Reshaping a minibinder for a MerR regulator

An arginine near the start of one target helix sits among phenylalanines and aspartates from the binder, with aromatic rings against its side chain and an acid paired with its charge. It belongs to a DNA-binding transcriptional regulator of the MerR family from Actinomycetes, whose sequence here may cover only one domain. The binder is a 67-residue miniprotein. Every structure and outcome below is computed, so each statement about binding is a prediction and none is a measurement.

Target sequence: MTDRHERTITIGELAARTGLSVRAVRYYEQHGLLPAVRTSAGHRRFDPEAAETVRRIRLFLDAGLPLAIVARVLPCFEGGDRLASCVADYLDEHMDSLARRMEELDEQRGTLQRLQELVVA

Starting binder: GSLGFDDDDDFDDFWDELLRIVALRYLGDAAVLRAARDHYERARDAYRRGDEAVDDLVDAFFERFLN

Predicted starting complex, target first:
Amino acid sequence: MTDRHERTITIGELAARTGLSVRAVRYYEQHGLLPAVRTSAGHRRFDPEAAETVRRIRLFLDAGLPLAIVARVLPCFEGGDRLASCVADYLDEHMDSLARRMEELDEQRGTLQRLQELVVA
Amino acid sequence: GSLGFDDDDDFDDFWDELLRIVALRYLGDAAVLRAARDHYERARDAYRRGDEAVDDLVDAFFERFLN
């Protein structure tokens, strides 16, 4: 098919393209992160570009961002891989949180190392 | 499909993804990870019974662990 105009896709096709469950796609649509239109029968239809939005949602959730923050960050994409400066404070706060978690894990590792040194052969 | 899931594979894929995200977010916090697994088990049991409470359990999981 020579595609001069993208057609809408079904929820199942979007899930398949993105590796999400259908239930997850529906959840994100119901909560305003993925726009959809409804057919006369009530079925969800998505713009094919929704697959990129899903990839972004997954990327941010994998990085540990709360869903409420993801919802604020998604509108700040300015095309392609650029983010508007409005999200900088959210990302900085999350980086600080990650740094604290890393320090806590390092302290746990240090404690285990000390215990290993106490083990008698 | 029933209870908002197309089939058992959709149910399994959904919860595998959610539990993976929680494991990454709360790495090293055994109490939170146990709570998330217990929540999944309640949802799984409700799903197996055909209990419509499954949707409420999904909403509560997001509220507690992902929001």
């Amino acid at each position: 098919m020579t595609d001069r105009h993208e057609r809408t896709i079904t929820i199942g096709e979007l899930a398949a393209r993105t590796g999400l469950s259908v239930r997850a796609v529906r959840y994100y649509e119901q909560h305003g992160l993925l726009p959809a239109v409804r057919t006369s029968a009530g079925h969800r239809r998505f713009d094919p570009e929704a697959a990129e939005t899903v990839r972004r949602i997954r990327l941010f959730l994998d990085a540990g961002l709360p869903l409420a923050i993801v919802a604020r960050v998604l509108p700040c994409f300015e095309g392609g891989d650029r983010l508007a400066s409005c999200v900088a404070d959210y990302l900085d706060e999350h980086m600080d949180s990650l740094a604290r978690r890393m320090e806590e894990l390092d302290e746990q590792r240090g404690t285990l190392q000390r215990l290993q040194e106490l083990v008698v052969a | 499909g029933s209870l908002g899931f197309d089939d058992d594979d959709d149910f399994d894929d959904f919860w595998d993804e959610l539990l993976r995200i929680v494991a990454l977010r709360y790495l090293g916090d055994a109490a939170v990870l146990r709570a998330a697994r217990d929540h999944y088990e309640r949802a799984r049991d409700a799903y197996r019974r055909g209990d419509e409470a499954v949707d409420d359990l999904v909403d509560a999981f997001f509220e507690r662990f992902l929001n």

That arginine is the target's Arg23. The site around it includes the target's Leu20 to Tyr28 stretch and a second patch from Arg58 to Leu67. The binder meets these with its first and third helices and the loops at both ends. Each candidate is compared with the reference, meaning the best design so far, which is initially the starting binder.

1. What happens when p.Glu17Lys reverses a charge in the binder's first helix? Glu17 forms a salt bridge with the target's Arg58, though it also lies near the like-charged Asp62. Predicted affinity decreases sharply, and the reference stays. The candidate has no reliable docked position. Lysine probably turns the attraction to Arg58 into repulsion, which any relief near Asp62 fails to offset.

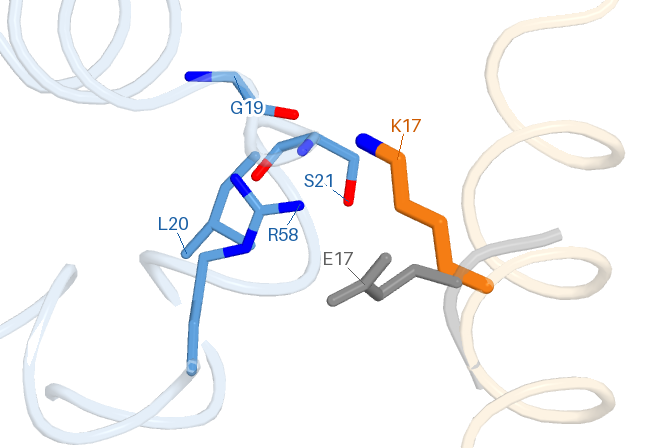
The p.Glu17Lys candidate is laid onto the earlier pose, with the old side chain gray, the new one orange and the target's Gly19, Leu20, Ser21 and Arg58 blue. Throughout, dashed lines are the polar contacts of just the one model drawn; a bond that most other predictions lack is treated as absent in the text.

2. How does p.Asp10Thr fare, exchanging an acid for a neutral polar residue? Asp10, in the first helix, hydrogen-bonds to the backbone of the target's Val22 and Arg23 and rests against Val22. The substitution is predicted to be very harmful and is dropped. No dependable complex emerges. Backbone NH groups at the start of a helix lack partners within it, so a carboxylate suits them well, and threonine is probably a poor stand-in.

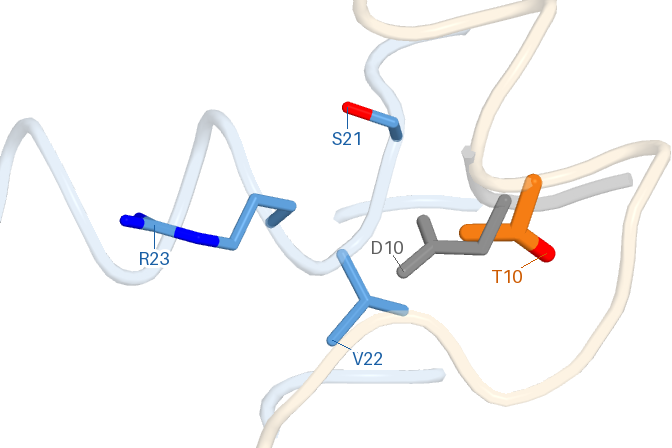
The p.Asp10Thr candidate is overlaid on the earlier pose beside the target's Ser21, Val22 and Arg23.

3. What comes of enlarging one ring and removing another with p.Phe5Trp/p.Phe62Leu? Phe5, in the binder's opening loop, lies against the target's Arg23, while Phe62, in the third helix, touches the target's Tyr27 and Leu67. The candidate ranks lower and is set aside. Its placement on the target is uncertain. Tryptophan may be too bulky or leucine too short, but the two effects cannot be separated.

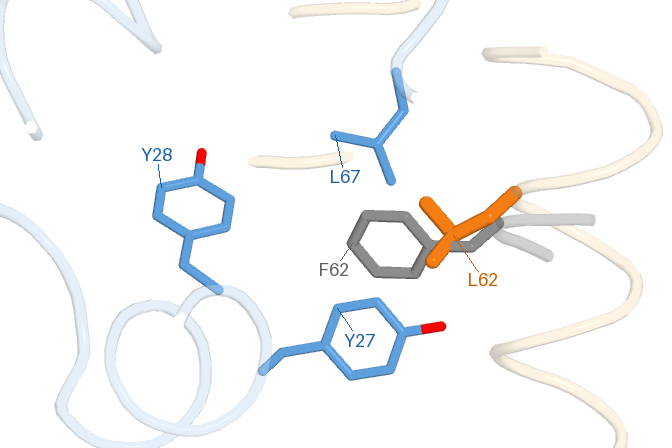
The p.Phe62Leu substitution is shown with the target's Tyr27, Tyr28 and Leu67.

4. What does p.Arg25Asp do in the first helix? The binder's Arg25 leans on Pro66 in a target loop. The modelled interface deteriorates severely, so the reference is unchanged. With no trustworthy pose, the explanation is tentative: aspartate lacks the reach of arginine and brings a negative charge toward a loop presenting backbone carbonyls.

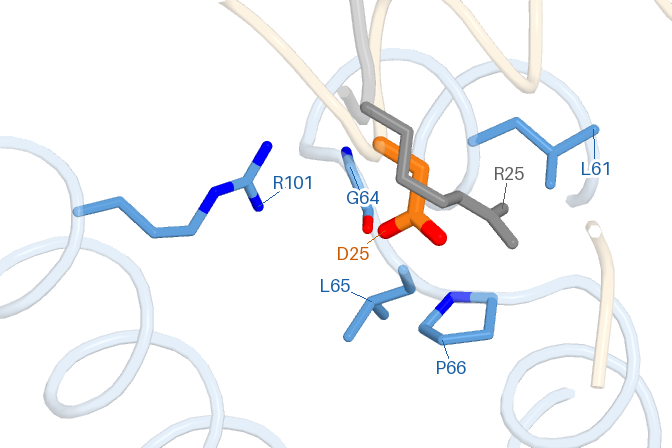
The p.Arg25Asp substitution appears with the target's Leu61, Gly64, Leu65, Pro66 and Arg101.

5. How does the site respond to a hydrophobic side chain from p.Asp13Leu? Asp13, in the first helix, only grazes the target's Ser21. Predicted affinity increases, and this candidate becomes the reference. Leu13 settles against the target's Leu20 and Ser21, and elsewhere the binder's Phe62 gains contact with the target's Tyr28. The likely benefit is that a charge with little to do gives way to a side chain that covers nonpolar surface.

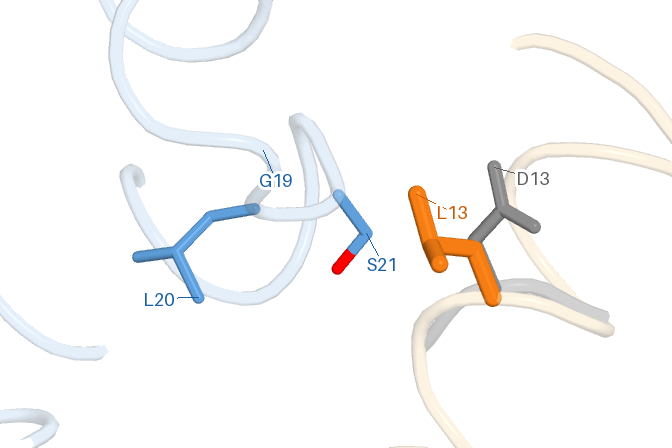
The p.Asp13Leu substitution is drawn next to the target's Gly19, Leu20 and Ser21.

6. What follows when p.Phe62Met trades a ring for a flexible chain? The binder's Phe62 now touches the target's Tyr27, Tyr28 and Leu67. The substitution is predicted to be harmless but no real gain, and the reference keeps phenylalanine. Met62 retains only Tyr27. The binder's Val58 loses its contact with that tyrosine, while its Asp10 gains one with the target's Ser21. The ring is apparently dispensable, although the contacts do not explain why these losses cost so little.

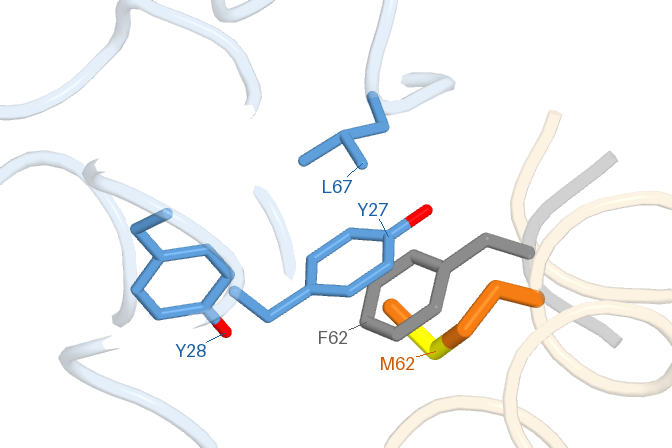
The p.Phe62Met substitution is shown among the target's Tyr27, Tyr28 and Leu67.

7. What is the effect of adding a positive charge with p.Leu24Lys? Leu24, in the first helix, rests against the target's Asp62. The modelled interface improves, and Lys24 is carried forward. Lysine lies against the same aspartate without a defined salt bridge. The binder's Arg25 gains a hydrogen bond to the backbone of the target's Leu61, and its Asp10 picks up the target's Ser21. A long, positive side chain plausibly makes a better neighbor for an acid than leucine does.

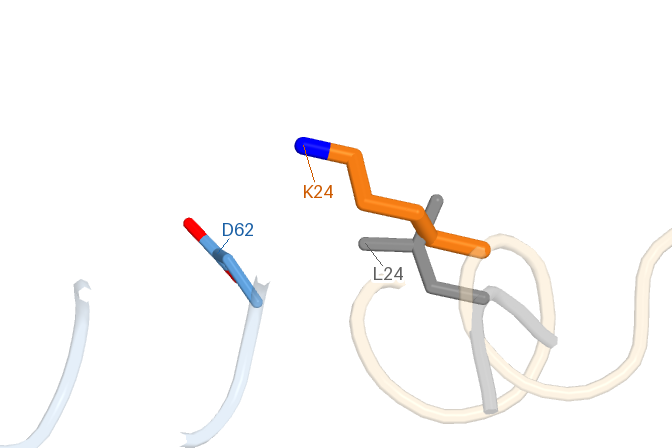
The p.Leu24Lys substitution sits beside the target's Asp62.

8. Where does p.Asp6Glu/p.Tyr26Gln lead? Asp6, in the opening loop, touches the target's Val22, and Tyr26, in the first helix, just brushes the target's Arg101. This candidate ranks higher and takes over as the reference, with both substitutions. Glu6 still touches Val22, and Gln26 remains at the fringe of Arg101. The contacts offer no explanation, and neither substitution can be credited alone.

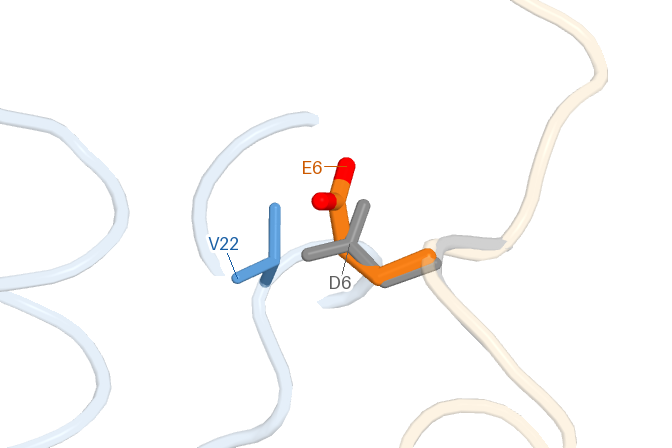
The p.Asp6Glu substitution is pictured with the target's Val22.

9. How does p.Arg25Met perform, keeping a long side chain but removing its charge? In the current reference, the binder's Arg25 hydrogen-bonds to the backbone of the target's Leu61 and Leu65 and lies against Gly64. Predicted affinity decreases, and arginine stays. Met25 touches the target's Gly64 and Pro66 and makes a backbone hydrogen bond with Arg101, but the bonds to Leu61 and Leu65 are gone. So are the salt bridge from the binder's Arg20 to the target's Asp62 and the contacts of binder Val58 and Phe62 with target Tyr27 and Tyr28, respectively. Taken with the aspartate result, this suggests the position needs hydrogen-bond donors as well as reach.

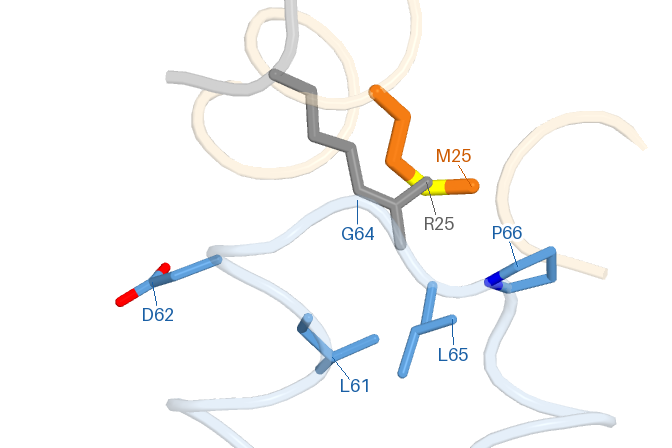
The p.Arg25Met substitution is shown with the target's Leu61, Asp62, Gly64, Leu65 and Pro66.

10. What difference does the branching of p.Leu13Ile make? The binder's Leu13 covers the target's Leu20 and Ser21. The candidate ranks about level with the reference, which keeps leucine. Ile13 touches the same residues, so hydrophobic bulk seems to matter more here than exact shape.

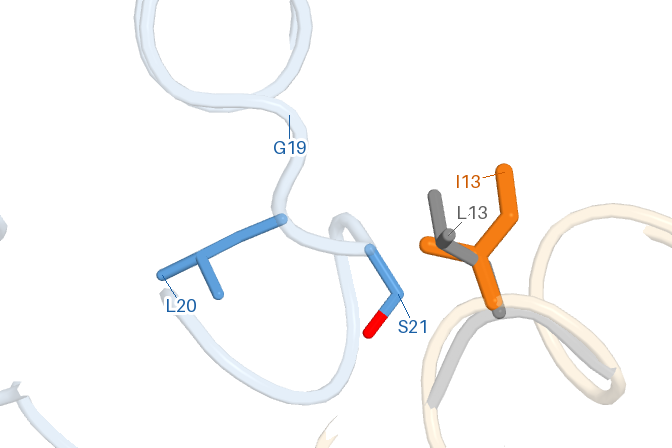
The p.Leu13Ile substitution appears beside the target's Gly19, Leu20 and Ser21.

11. What results from redistributing bulk with p.Phe14Thr/p.Phe62Trp? Phe14, in the first helix, lies on the target's Arg23 and Ala24, while the binder's Phe62 meets the target's Tyr27, Tyr28 and Leu67. The pair is predicted to be harmful and is not kept. Thr14 hydrogen-bonds to the target's Ser21 and still touches Arg23, but leaves Ala24. Trp62 holds both tyrosines and swaps Leu67 for Leu61. The binder's Asp55 and Asp59 gain salt bridges with the target's Arg26 and Arg23, respectively, its Val58 shifts from Tyr27 to Arg23, and its Leu13 loses Leu20. The new polar contacts may not repay the disturbed packing, though either substitution could be responsible.

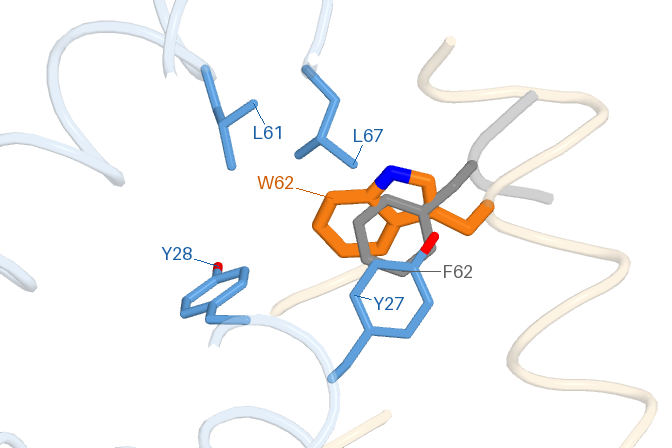
The p.Phe62Trp substitution is drawn with the target's Tyr27, Tyr28, Leu61 and Leu67.

12. What does p.Leu66Phe change in the binder's closing loop? Leu66 forms a main-chain hydrogen bond with the backbone of the target's Leu67. Predicted affinity holds steady, and the reference remains. Phe66 makes the same bond, and the binder's Arg25 adds packing against the target's Leu61. A contact made through the backbone probably depends little on the side chain.

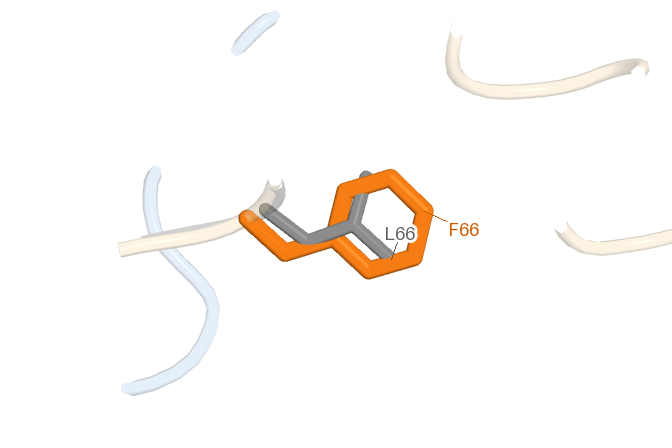
The p.Leu66Phe substitution is shown with no target residue near enough to draw.

13. How does p.Asp10Ala/p.Leu66Met turn out? The binder's Asp10 touches the target's Ser21 and Val22 and bonds to the backbone of Val22 and Arg23, while its Leu66 pairs with the backbone of the target's Leu67. The candidate ranks far lower and is discarded. Ala10 loses its hydrogen bonds and scarcely reaches Ser21, whereas Met66 preserves the main-chain bond. The binder's Arg25 gains contact with the target's Leu61 and a bond to the Gly64 backbone. The substitutions are not tested separately, but the earlier results at both positions make the missing carboxylate the likelier cause.

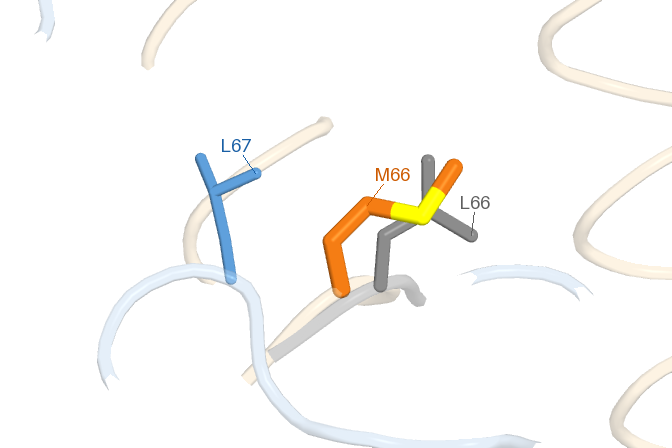
The p.Leu66Met substitution is pictured with the target's Leu67.

14. What happens when p.Asp59Tyr puts a large ring on the third helix? The binder's Asp59 makes only glancing contact with the target's Tyr27. The modelled interface is about as good as before, so the reference stands. Tyr59 lies against the target's Tyr27 and His31 and hydrogen-bonds to Gln30. Why these added contacts bring no clear gain is not evident.

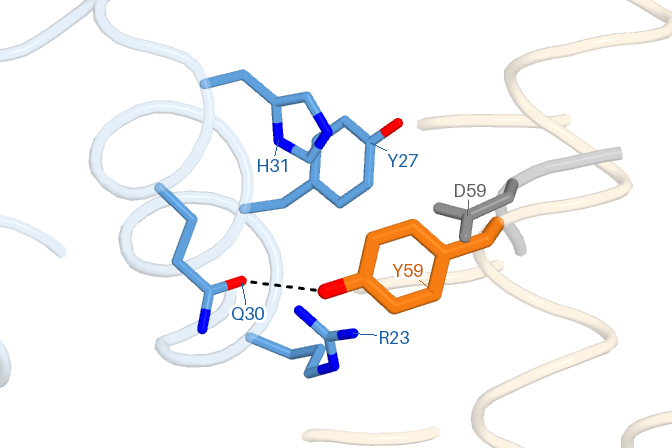
The p.Asp59Tyr substitution is shown with the target's Arg23, Tyr27, Gln30 and His31.

15. What is the effect of p.Ser2Phe at the tip of the opening loop? The binder's Ser2 has no lasting contact with the target. The substitution is predicted to be neutral and is not adopted. Phe2 finds no stable partner either, which probably explains why it matters so little.

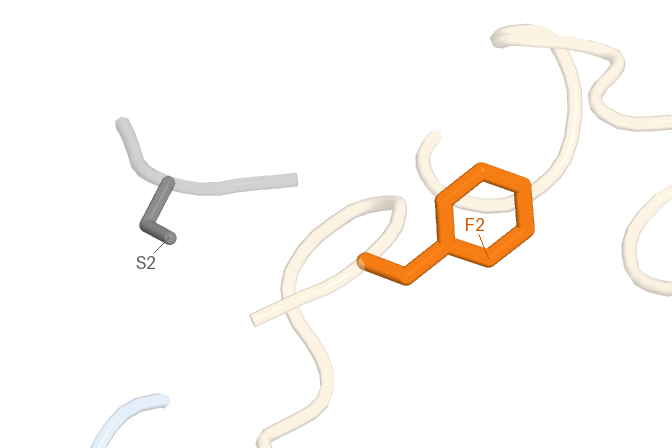
The p.Ser2Phe substitution is shown with the old binder laid onto the new pose and no target residue close enough to draw.

16. How does p.Asp10Leu compare, offering a nonpolar side chain of similar shape? The binder's Asp10 sits against the target's Ser21 and Val22, bonded to the backbone of Val22 and Arg23. The modelled interface deteriorates greatly, and aspartate is retained. The candidate cannot be placed with confidence. Like threonine and alanine, leucine lacks the carboxylate that this helix end appears to need.

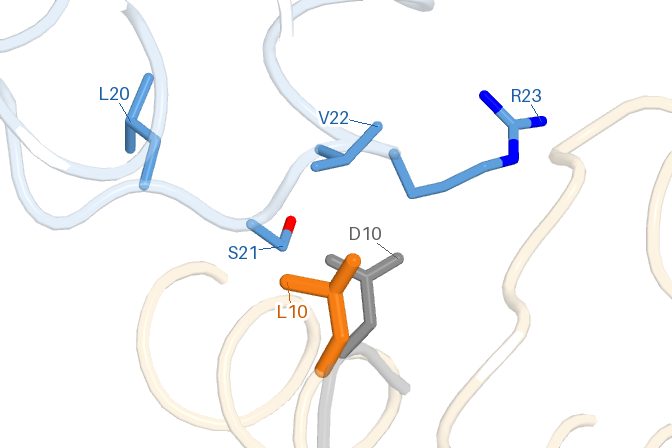
The p.Asp10Leu candidate is overlaid on the earlier pose near the target's Leu20, Ser21, Val22 and Arg23.

17. What comes of exchanging an acid for a ring with p.Glu17Phe? The binder's Glu17 touches the target's Leu20 and forms the salt bridge with Arg58. Predicted affinity decreases steeply, leaving the reference in place. Phe17 lies against both residues but cannot form the bridge. The binder's Arg25 gains a backbone hydrogen bond with the target's Arg101, and its Phe62 loses Tyr28. Since lysine also fares badly, the negative charge is probably what counts.

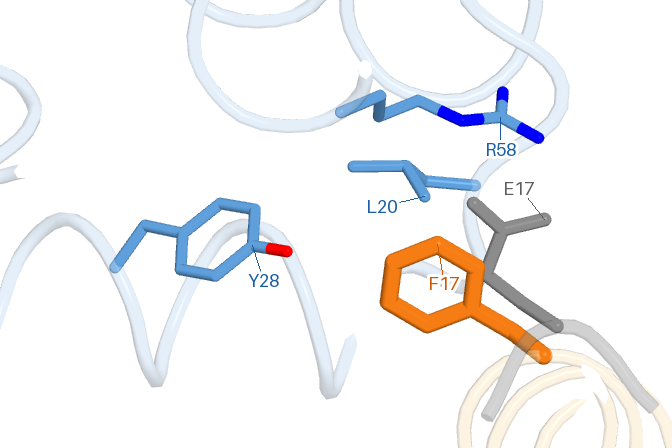
The p.Glu17Phe substitution appears with the target's Leu20, Tyr28 and Arg58.

The best design overall is candidate 8, which carries p.Asp6Glu/p.Asp13Leu/p.Leu24Lys/p.Tyr26Gln. It ranks far higher than the starting binder, and its interface is predicted with confidence.

Final binder: GSLGFEDDDDFDLFWDELLRIVAKRQLGDAAVLRAARDHYERARDAYRRGDEAVDDLVDAFFERFLN

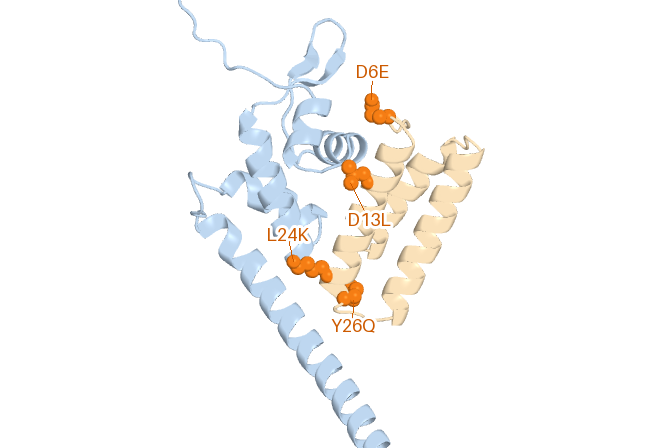
The whole final complex shows the target in pale blue and the binder in pale orange, with side chains that differ from the start as orange spheres.

What does this target want from a binder? The predictions favor aspartate at binder position 10, facing the backbone of the target's Val22 and Arg23, and glutamate at 17, paired with the target's Arg58. They also favor arginine at 25, donating hydrogen bonds to the backbone of the target's Leu61 and Leu65. Around these anchors, they prefer leucine or isoleucine at 13 over the target's Leu20, and lysine over leucine at 24 beside the target's Asp62. Glu6 and Gln26 in the binder are supported only as a pair.

The binder's Phe5 and Phe14 against the target's Arg23 are worth keeping, although each is changed only alongside position 62. That position accepts phenylalanine or methionine against the target's Tyr27. Larger side chains at binder positions 2, 59 and 66 are tolerated without predicted gain. Above all, the predictions argue against removing the acids at 10 and 17 or making position 25 acidic, and against giving up an anchoring salt bridge or hydrogen bond for nonpolar contact alone.